Engineer: The target is a C-type lysozyme inhibitor domain-containing protein from Bacteroidota, possibly just one domain of it, and the binder is a nanobody.

Target sequence: MRHTYLFVLLTFVATSISTSCIKEKETQPMSCVLETANAVFTEASIEVTYTLEVSGDYQVASFYYYDETGKVIIENPTGPSSITVALTNQKLLKAGAEGSVKTGAMKVSYTAQTNTNLYTGSDQCVQTTQ

Starting nanobody: QVQLVESGGGLVQAGGSLRLSCAASGITSSILSMAWYRQDPGKQRALVARIYILGLTLYDDSVKGRFTISRDNAKNTVHLQMNSLKPEDTAVYYCNAWDSSTARHYWGQGTQVTVSS

Predicted complex (target, then binder):
Amino acid sequence: MRHTYLFVLLTFVATSISTSCIKEKETQPMSCVLETANAVFTEASIEVTYTLEVSGDYQVASFYYYDETGKVIIENPTGPSSITVALTNQKLLKAGAEGSVKTGAMKVSYTAQTNTNLYTGSDQCVQTTQ
Amino acid sequence: QVQLVESGGGLVQAGGSLRLSCAASGITSSILSMAWYRQDPGKQRALVARIYILGLTLYDDSVKGRFTISRDNAKNTVHLQMNSLKPEDTAVYYCNAWDSSTARHYWGQGTQVTVSS
């Protein structure tokens, strides 16, 4: 306690920075660039569900996924999203997102299951206060 | 060709439960997933829960822990057990099936779920 007092007083010389014992410091946003790994499938067709999950203090600039037409981009989604599409053979399984989190999380993923195969992929960005 | 018939919707008080059922008929041997979607006025249908032929499930975050999807592959039926219902669960609920041989989604006519406070 006494040694901590002297150390705290010396570090308190930078007073423009440290009223830390009373006020919660604002966590700075962490930039997030999310992208699932590229995947392909062997079936003639599959049904894939792409998911954007969010929690806490976040801002999503874009969420994208691939369908039969190619890349589909959703600008500034306001919350979580789930999109289900059918894909034919040779099409790309991929989703991604860009944004930021303060105290929160962003996650993108895809899931498809057939009689014989399971296709999954995900990427996430998480920041806690600490 | 697949035909879907929903049942089990209705009016229930908040905190209550409903069980939705959906039977698929016609050529059902290629149905690899069945699902429940909801639709709010003026919005697109949104996935509530999906179950695949081998038992993998997906849930919307808002219903996890409250709703359970189940499937009887022999009967080609899907159920949605809806517990701890909230007013925001009020919507038209649609049964969905995906047929891999046609690469098409099939839809039921919808069933209204209304949760009063």
């Amino acid at each position: 306690m006494r040694h901590t007092y002297l150390f705290v007083l010396l570090t308190f010389v930078a007073t423009s920075i440290s009223t830390s014992c009373i006020k919660e410091k604002e966590t700075q946003p962490m930039s997030c660039v999310l992208e699932t790994a590229n995947a392909v499938f062997t079936e003639a067709s599959i049904e894939v569900t792409y998911t954007l999950e969010v929690s806490g203090d976040y801002q999503v600039a874009s969420f994208y996924y691939y369908d039969e037409t190619g890349k589909v981009i959703i600008e500034n989604p306001t919350g979580p999203s789930s999109i289900t599409v059918a894909l034919t053979n040779q099409k790309l399984l991929k989703a991604g997102a860009e944004g930021s989190v303060k105290t929160g999380a962003m996650k993108v993923s895809y899931t498809a299951q057939t009689n014989t195969n399971l296709y999954t992929g995900s990427d996430q960005c998480v920041q806690t206060t600490q | 060709q697949v035909q879907l018939v929903e049942s089990g919707g209705g009016l229930v008080q908040a905190g209550g439960s409903l069980r939705l059922s959906c039977a698929a008929s016609g050529i059902t041997s290629s149905i690899l997933s069945m699902a429940w979607y909801r639709q709010d006025p003026g919005k697109q249908r949104a996935l509530v829960a999906r179950i695949y032929i081998l038992g993998l499930t997906l849930y919307d975050d808002s219903v996890k822990g409250r709703f359970t999807i189940s499937r009887d592959n022999a009967k080609n039926t899907v159920h949605l057990q809806m517990n701890s219902l909230k007013p925001e669960d009020t919507a038209v609920y649609y049964c969905n099936a995906w047929d891999s041989s046609t690469a098409r989604h099939y839809w039921g006519q919808g069933t209204q779920v209304t949760v009063s406070s």

What is the site like?

Analyst: It is mostly strand surface, including target Ser45 to Glu47, Thr49 and Thr111 to Gln113, with loop residues Thr114 and Asn115 alongside. The nanobody's CDR2 lies along Thr111 to Asn115, while CDR3 covers Ser45 to Glu47. Numbering is sequential along each chain, not by an antibody scheme. Every structure and outcome here is computed, with nothing measured.

Engineer: Each mutant is compared with the parent, the best design so far. What does Arg50→Lys/His105→Ile do?

Analyst: It is predicted to bind far more weakly, with no reliable pose. In the parent, CDR2's Arg50 forms a salt bridge with target Glu47, and CDR3's His105 hydrogen-bonds to it. Lysine keeps the charge with fewer hydrogen-bond donors, and isoleucine's side chain has none, so the carboxylate may be left short of partners.

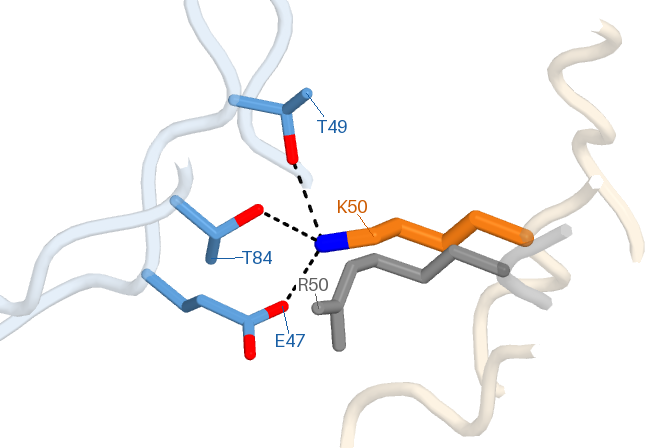
Arg50→Lys near Glu47, Thr49 and Thr84, with the old side chain gray, the new one orange and target residues blue. The close-ups each come from a single predicted structure, whose polar contacts are dashed; the discussion ignores those that don't recur across predictions.

Engineer: And Tyr52→Ile/Asn96→Asp?

Analyst: The modelled interface deteriorates sharply, leaving the placement uncertain. Tyr52 in CDR2 rests against target Thr111, Ala112 and Gln113 and hydrogen-bonds to the Thr111 backbone. Asn96 in CDR3 only grazes Glu47. Losing the ring or bringing an acid near Glu47 could each be responsible.

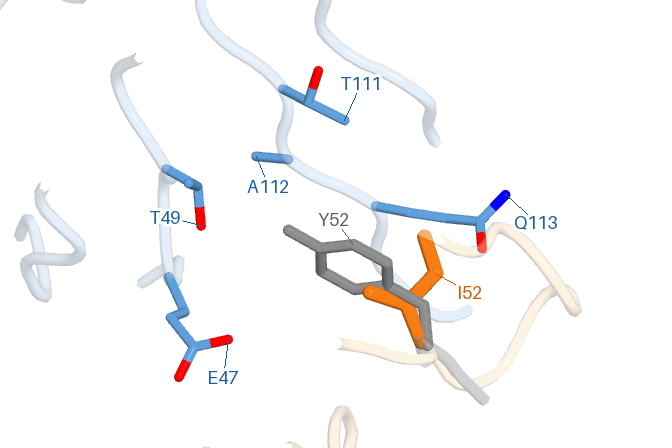
Tyr52→Ile overlaid on the parent's pose, near Thr111, Ala112 and Gln113.

Engineer: What about Gly55→Tyr/Leu56→Val in CDR2?

Analyst: That ranks better and becomes the parent. Val56 keeps leucine's backbone hydrogen bond and packing with target Gln113 and adds contact with Leu118, while binder Ile53 now meets Thr114. Tyr55, like the glycine, hardly reaches Gln113. Valine's liking for extended backbones may help, but the edits cannot be credited separately.

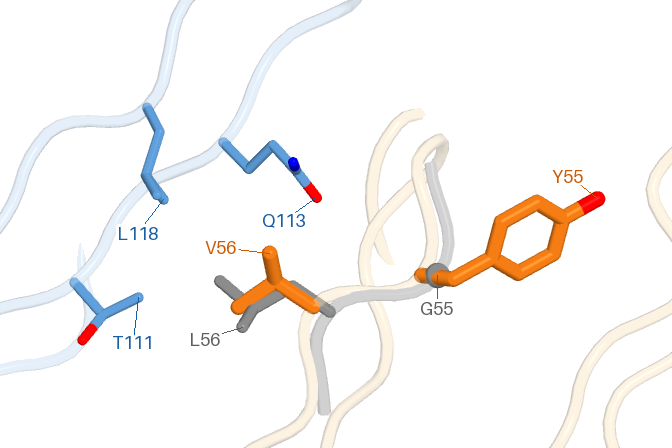
Gly55→Tyr/Leu56→Val beside Thr111, Gln113 and Leu118.

Engineer: How does Tyr52→Thr fare?

Analyst: It is far inferior by the score and has no dependable pose. This parent's tyrosine covers target Thr111 to Gln113 and hydrogen-bonds to Thr49 and the Thr111 backbone. Threonine has a hydroxyl too, but is probably too small to fill that space.

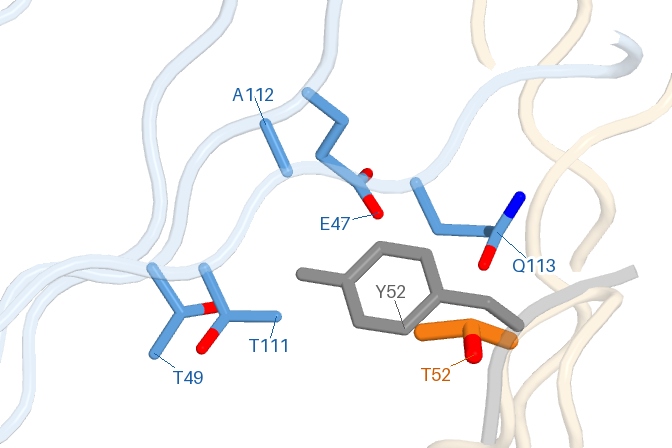
Tyr52→Thr near Thr49, Thr111, Ala112 and Gln113.

Engineer: In CDR3, what comes of Trp98→Phe/Ser100→Tyr?

Analyst: The pair is predicted to diminish binding. Phe98 still lies against target Ile46, Glu47 and Ala86 but lacks tryptophan's reach to Ser45. Tyr100 preserves serine's backbone hydrogen bond to Ser45. Elsewhere, binder Arg50 gains packing on Glu47, but the Tyr52 bond to Thr49 and the Ile53 contact with Thr114 disappear. The smaller ring at 98 is one plausible cause.

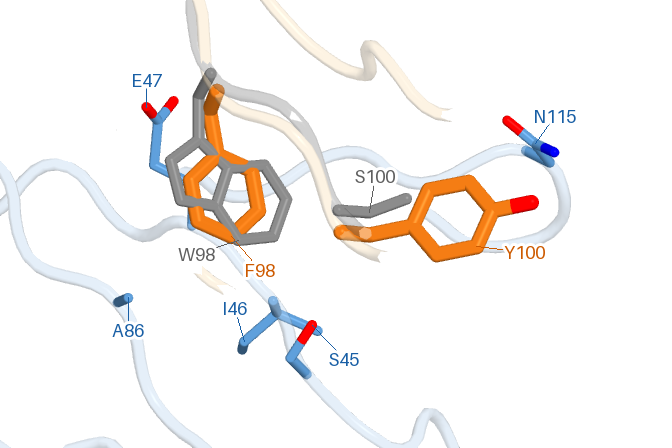
Trp98→Phe/Ser100→Tyr with Ser45, Ile46, Glu47 and Ala86.

Engineer: What happens with Val56→Gln?

Analyst: It ranks far worse, and no convincing complex emerges. Valine sits against target Gln113 and Leu118. Since leucine also works there in the models, the spot seems to prefer a hydrophobic side chain to a flexible polar amide.

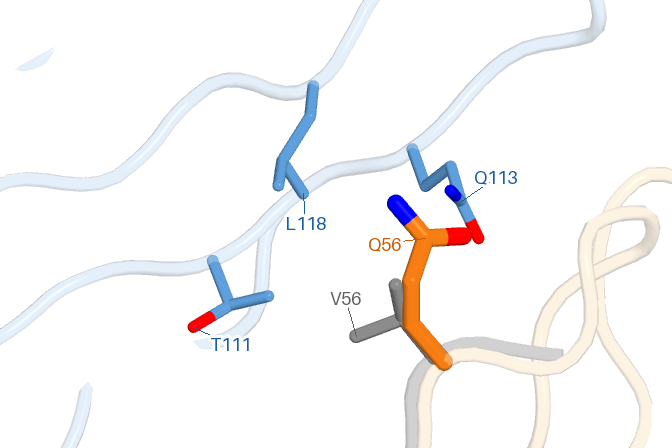
Val56→Gln overlaid on the parent's pose, near Gln113 and Leu118.

Engineer: And Ser100→Arg/Ala103→Thr in CDR3?

Analyst: Predicted binding is much weaker, with the pose in doubt. Ser100 bonds to target Ser45 through the backbone, and Ala103 merely brushes it. Those contacts don't explain so large a drop, particularly as bulky tyrosine at 100 keeps the bond.

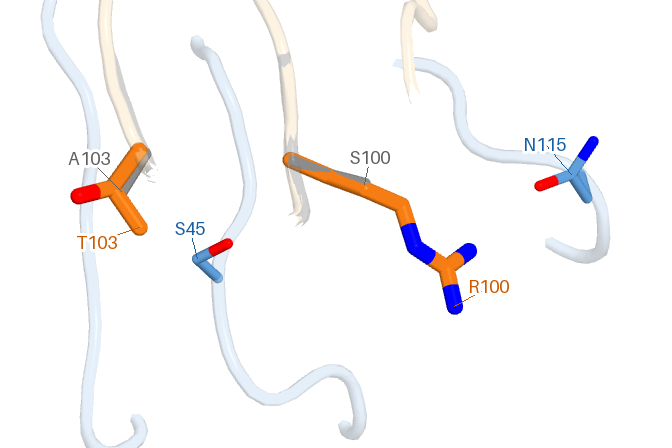
Ser100→Arg/Ala103→Thr overlaid on the parent's pose, near Ser45 and Asn115.

Engineer: What does Tyr52→Phe do?

Analyst: The modelled interface improves, and this edit is carried forward. Phenylalanine gives up both hydrogen bonds, to target Thr49 and Thr111, yet still covers Thr111, Ala112 and Gln113. The ring appears to be what matters, and the hydroxyl's bonds may not repay the cost of shedding its water.

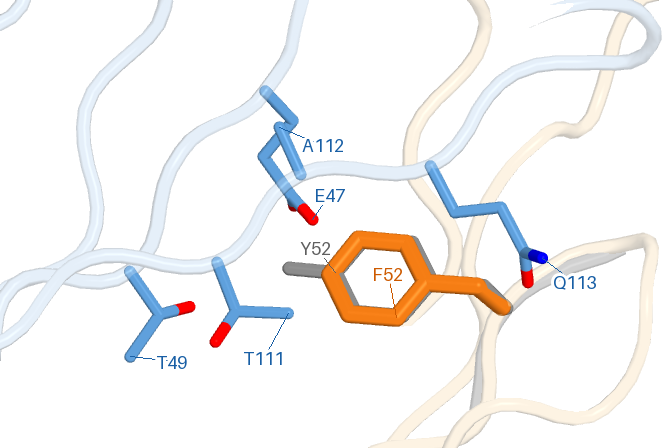
Tyr52→Phe near Thr49, Thr111, Ala112 and Gln113.

Engineer: How about Leu54→His in CDR2?

Analyst: By the score it is greatly inferior, without a trustworthy pose. Leu54 nestles against target Gln113 and Asn115 and makes a backbone hydrogen bond to Gln113. A rigid polar ring may fit there poorly, even though those neighbours are polar.

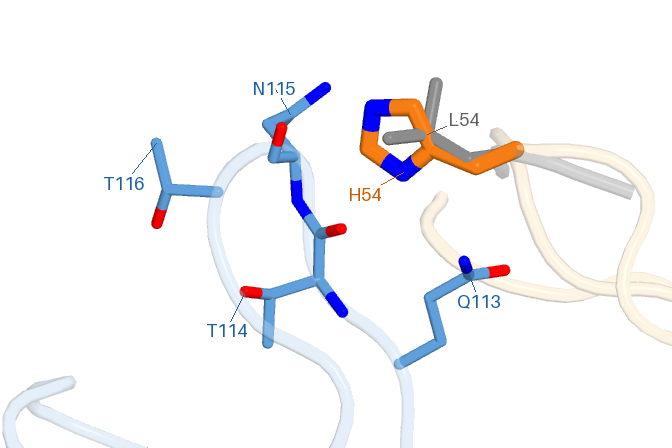
Leu54→His overlaid on the parent's pose, beside Gln113, Thr114 and Asn115.

Engineer: And Phe52→Lys?

Analyst: It is predicted to diminish binding severely, and the nanobody finds no settled position. Lysine cannot offer target Thr111 to Gln113 a flat face, and its charge may be costly to bury. Like the threonine and isoleucine mutants, it suggests a need for an aromatic ring.

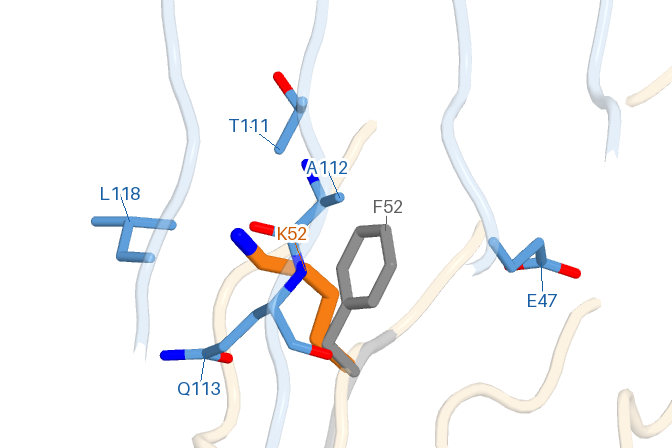
Phe52→Lys overlaid on the parent's pose, near Glu47, Thr111, Ala112 and Gln113.

Engineer: What about Leu58→Ile in CDR2?

Analyst: It ranks about the same, so the parent stays. Both side chains touch target Thr49 and Thr111, whose methyl groups presumably suit either isomer.

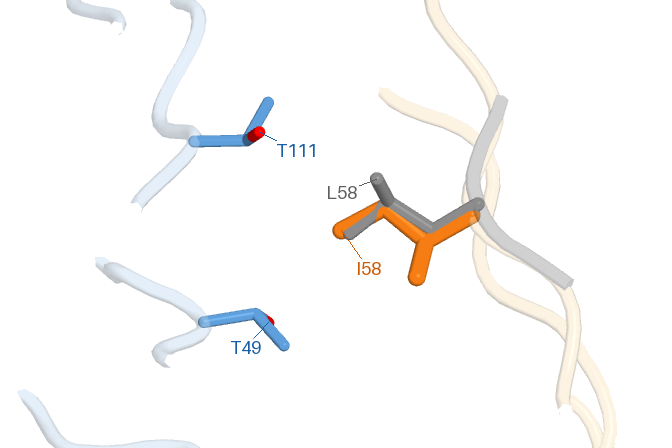
Leu58→Ile beside Thr49 and Thr111.

Engineer: What is the effect of His105→Arg?

Analyst: This mutant is predicted to bind more tightly and takes over as parent. Histidine by now only leans on target Glu47, whereas arginine forms a salt bridge with it, likely thanks to its reach and dependable positive charge. Binder Ile53 also picks up contact with Asn115.

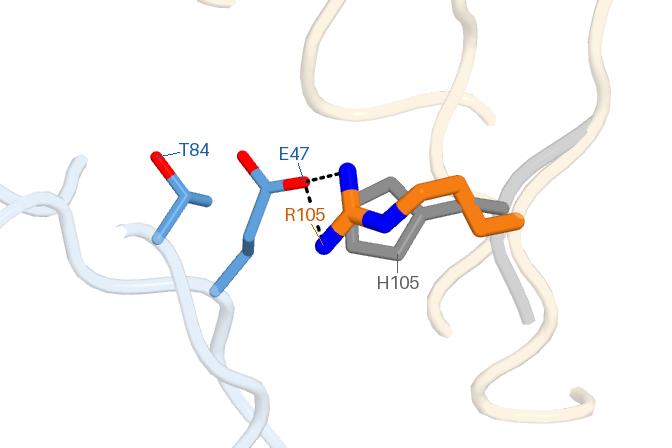
His105→Arg near Glu47 and Thr84.

Engineer: And Ser100→Pro/Ala103→Ser?

Analyst: That ranks worse. The backbone hydrogen bond from position 100 to target Ser45 is lost, and Ser103 lacks even alanine's faint contact. Framework Leu47 newly touches target Ser82. Proline has no backbone NH and restricts the loop, which could explain the lost bond, though the edit is not isolated.

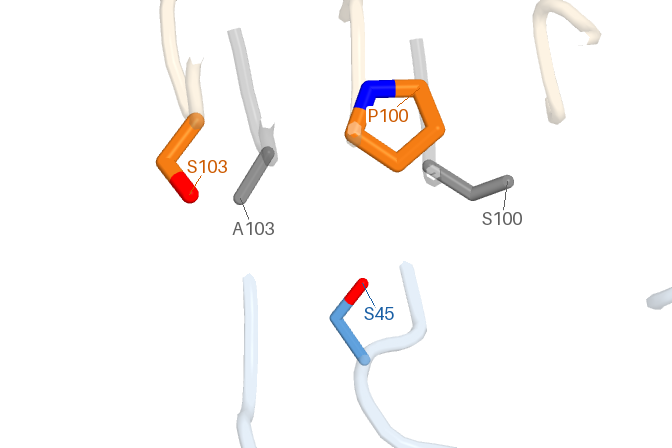
Ser100→Pro/Ala103→Ser near Ser45.

Engineer: How does Leu54→Met compare?

Analyst: Predicted binding is essentially unchanged, and leucine stays. Methionine retains the backbone bond to target Gln113 and the packing against Gln113 and Asn115. Unlike histidine, it is a pliable hydrophobic chain, which seems to be enough.

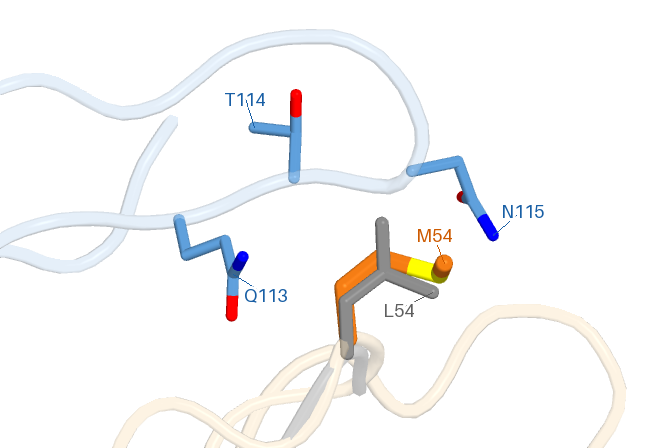
Leu54→Met beside Gln113, Thr114 and Asn115.

Engineer: What does Leu32→Gln in CDR1 do?

Analyst: It is superior by the score and joins the parent. Glutamine rests on target Thr114 just as leucine does, and binder Tyr55 gains a backbone hydrogen bond to Gln113. A polar side chain may suit this polar loop, but the contacts at 32 don't account for the gain.

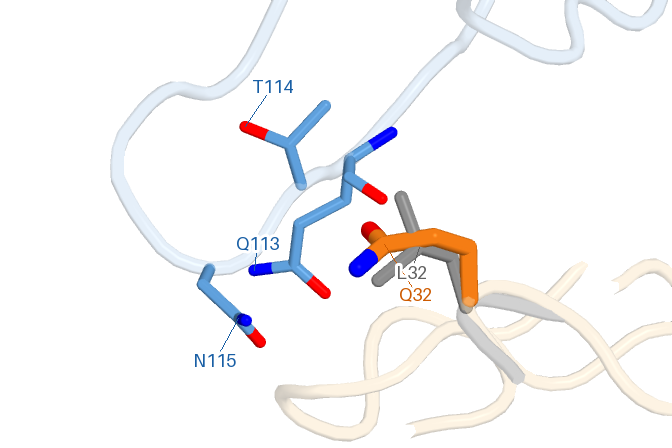
Leu32→Gln near Gln113, Thr114 and Asn115.

Engineer: And Leu54→Thr/Arg105→Val?

Analyst: The modelled interface deteriorates badly, with no credible pose. Valine cannot make arginine's salt bridge to target Glu47, and threonine is shorter and more polar than the leucine lying against Gln113 and Asn115. Either could be the cause.

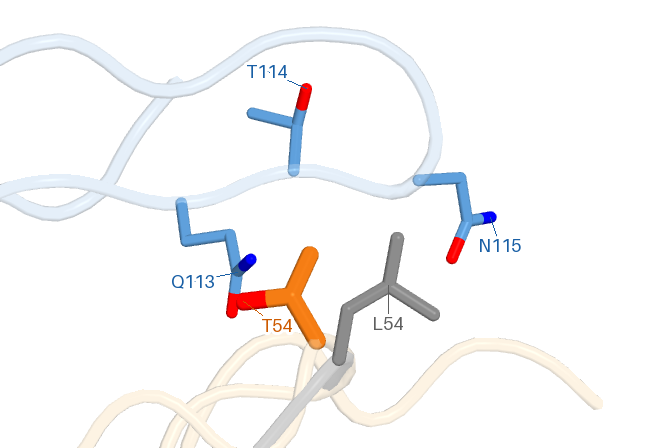
Leu54→Thr overlaid on the parent's pose, beside Gln113, Thr114 and Asn115.

Engineer: Which design comes out best overall?

Analyst: The one carrying Leu32→Gln/Tyr52→Phe/Gly55→Tyr/Leu56→Val/His105→Arg. It ranks far better than the start, and its interface is predicted with confidence.

Final nanobody: QVQLVESGGGLVQAGGSLRLSCAASGITSSIQSMAWYRQDPGKQRALVARIFILYVTLYDDSVKGRFTISRDNAKNTVHLQMNSLKPEDTAVYYCNAWDSSTARRYWGQGTQVTVSS

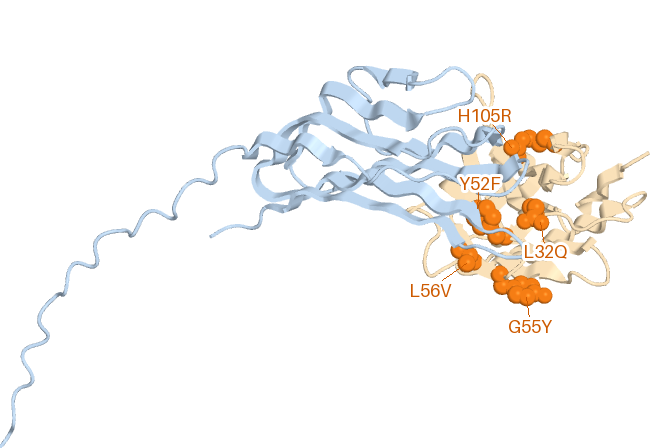
The whole final complex, with the target pale blue, the binder pale orange and side chains that differ from the start as orange spheres.

Engineer: So what does this target want from a binder?

Analyst: The predictions favor surrounding target Glu47 with positive charge and hydrogen-bond donors: binder Arg50 and Arg105 form salt bridges, and Ser33 adds a hydrogen bond. Arg50 also bonds to target Thr49 and Thr84. At binder position 52 they favor an aromatic ring over Thr111 to Gln113, with phenylalanine ahead of tyrosine.

Binder positions 54 to 56 make backbone hydrogen bonds with target Gln113. The favored side chains are hydrophobic: leucine or methionine at 54, valine at 56, and leucine or isoleucine at 58. Glutamine suits position 32, next to target Thr114. In CDR3, the models favor keeping Trp98 across target Ser45, Ile46, Glu47 and Ala86, and Ser100 bonded to Ser45. Framework Lys64 pairs with target Glu53, and binder Asp61 sits near that same acid, but neither is tested.

The predictions argue against threonine or lysine at 52, histidine at 54 and glutamine at 56. Less certainly, since those edits come in pairs, they disfavor removing Glu47's partners, shrinking Trp98 or placing proline at 100.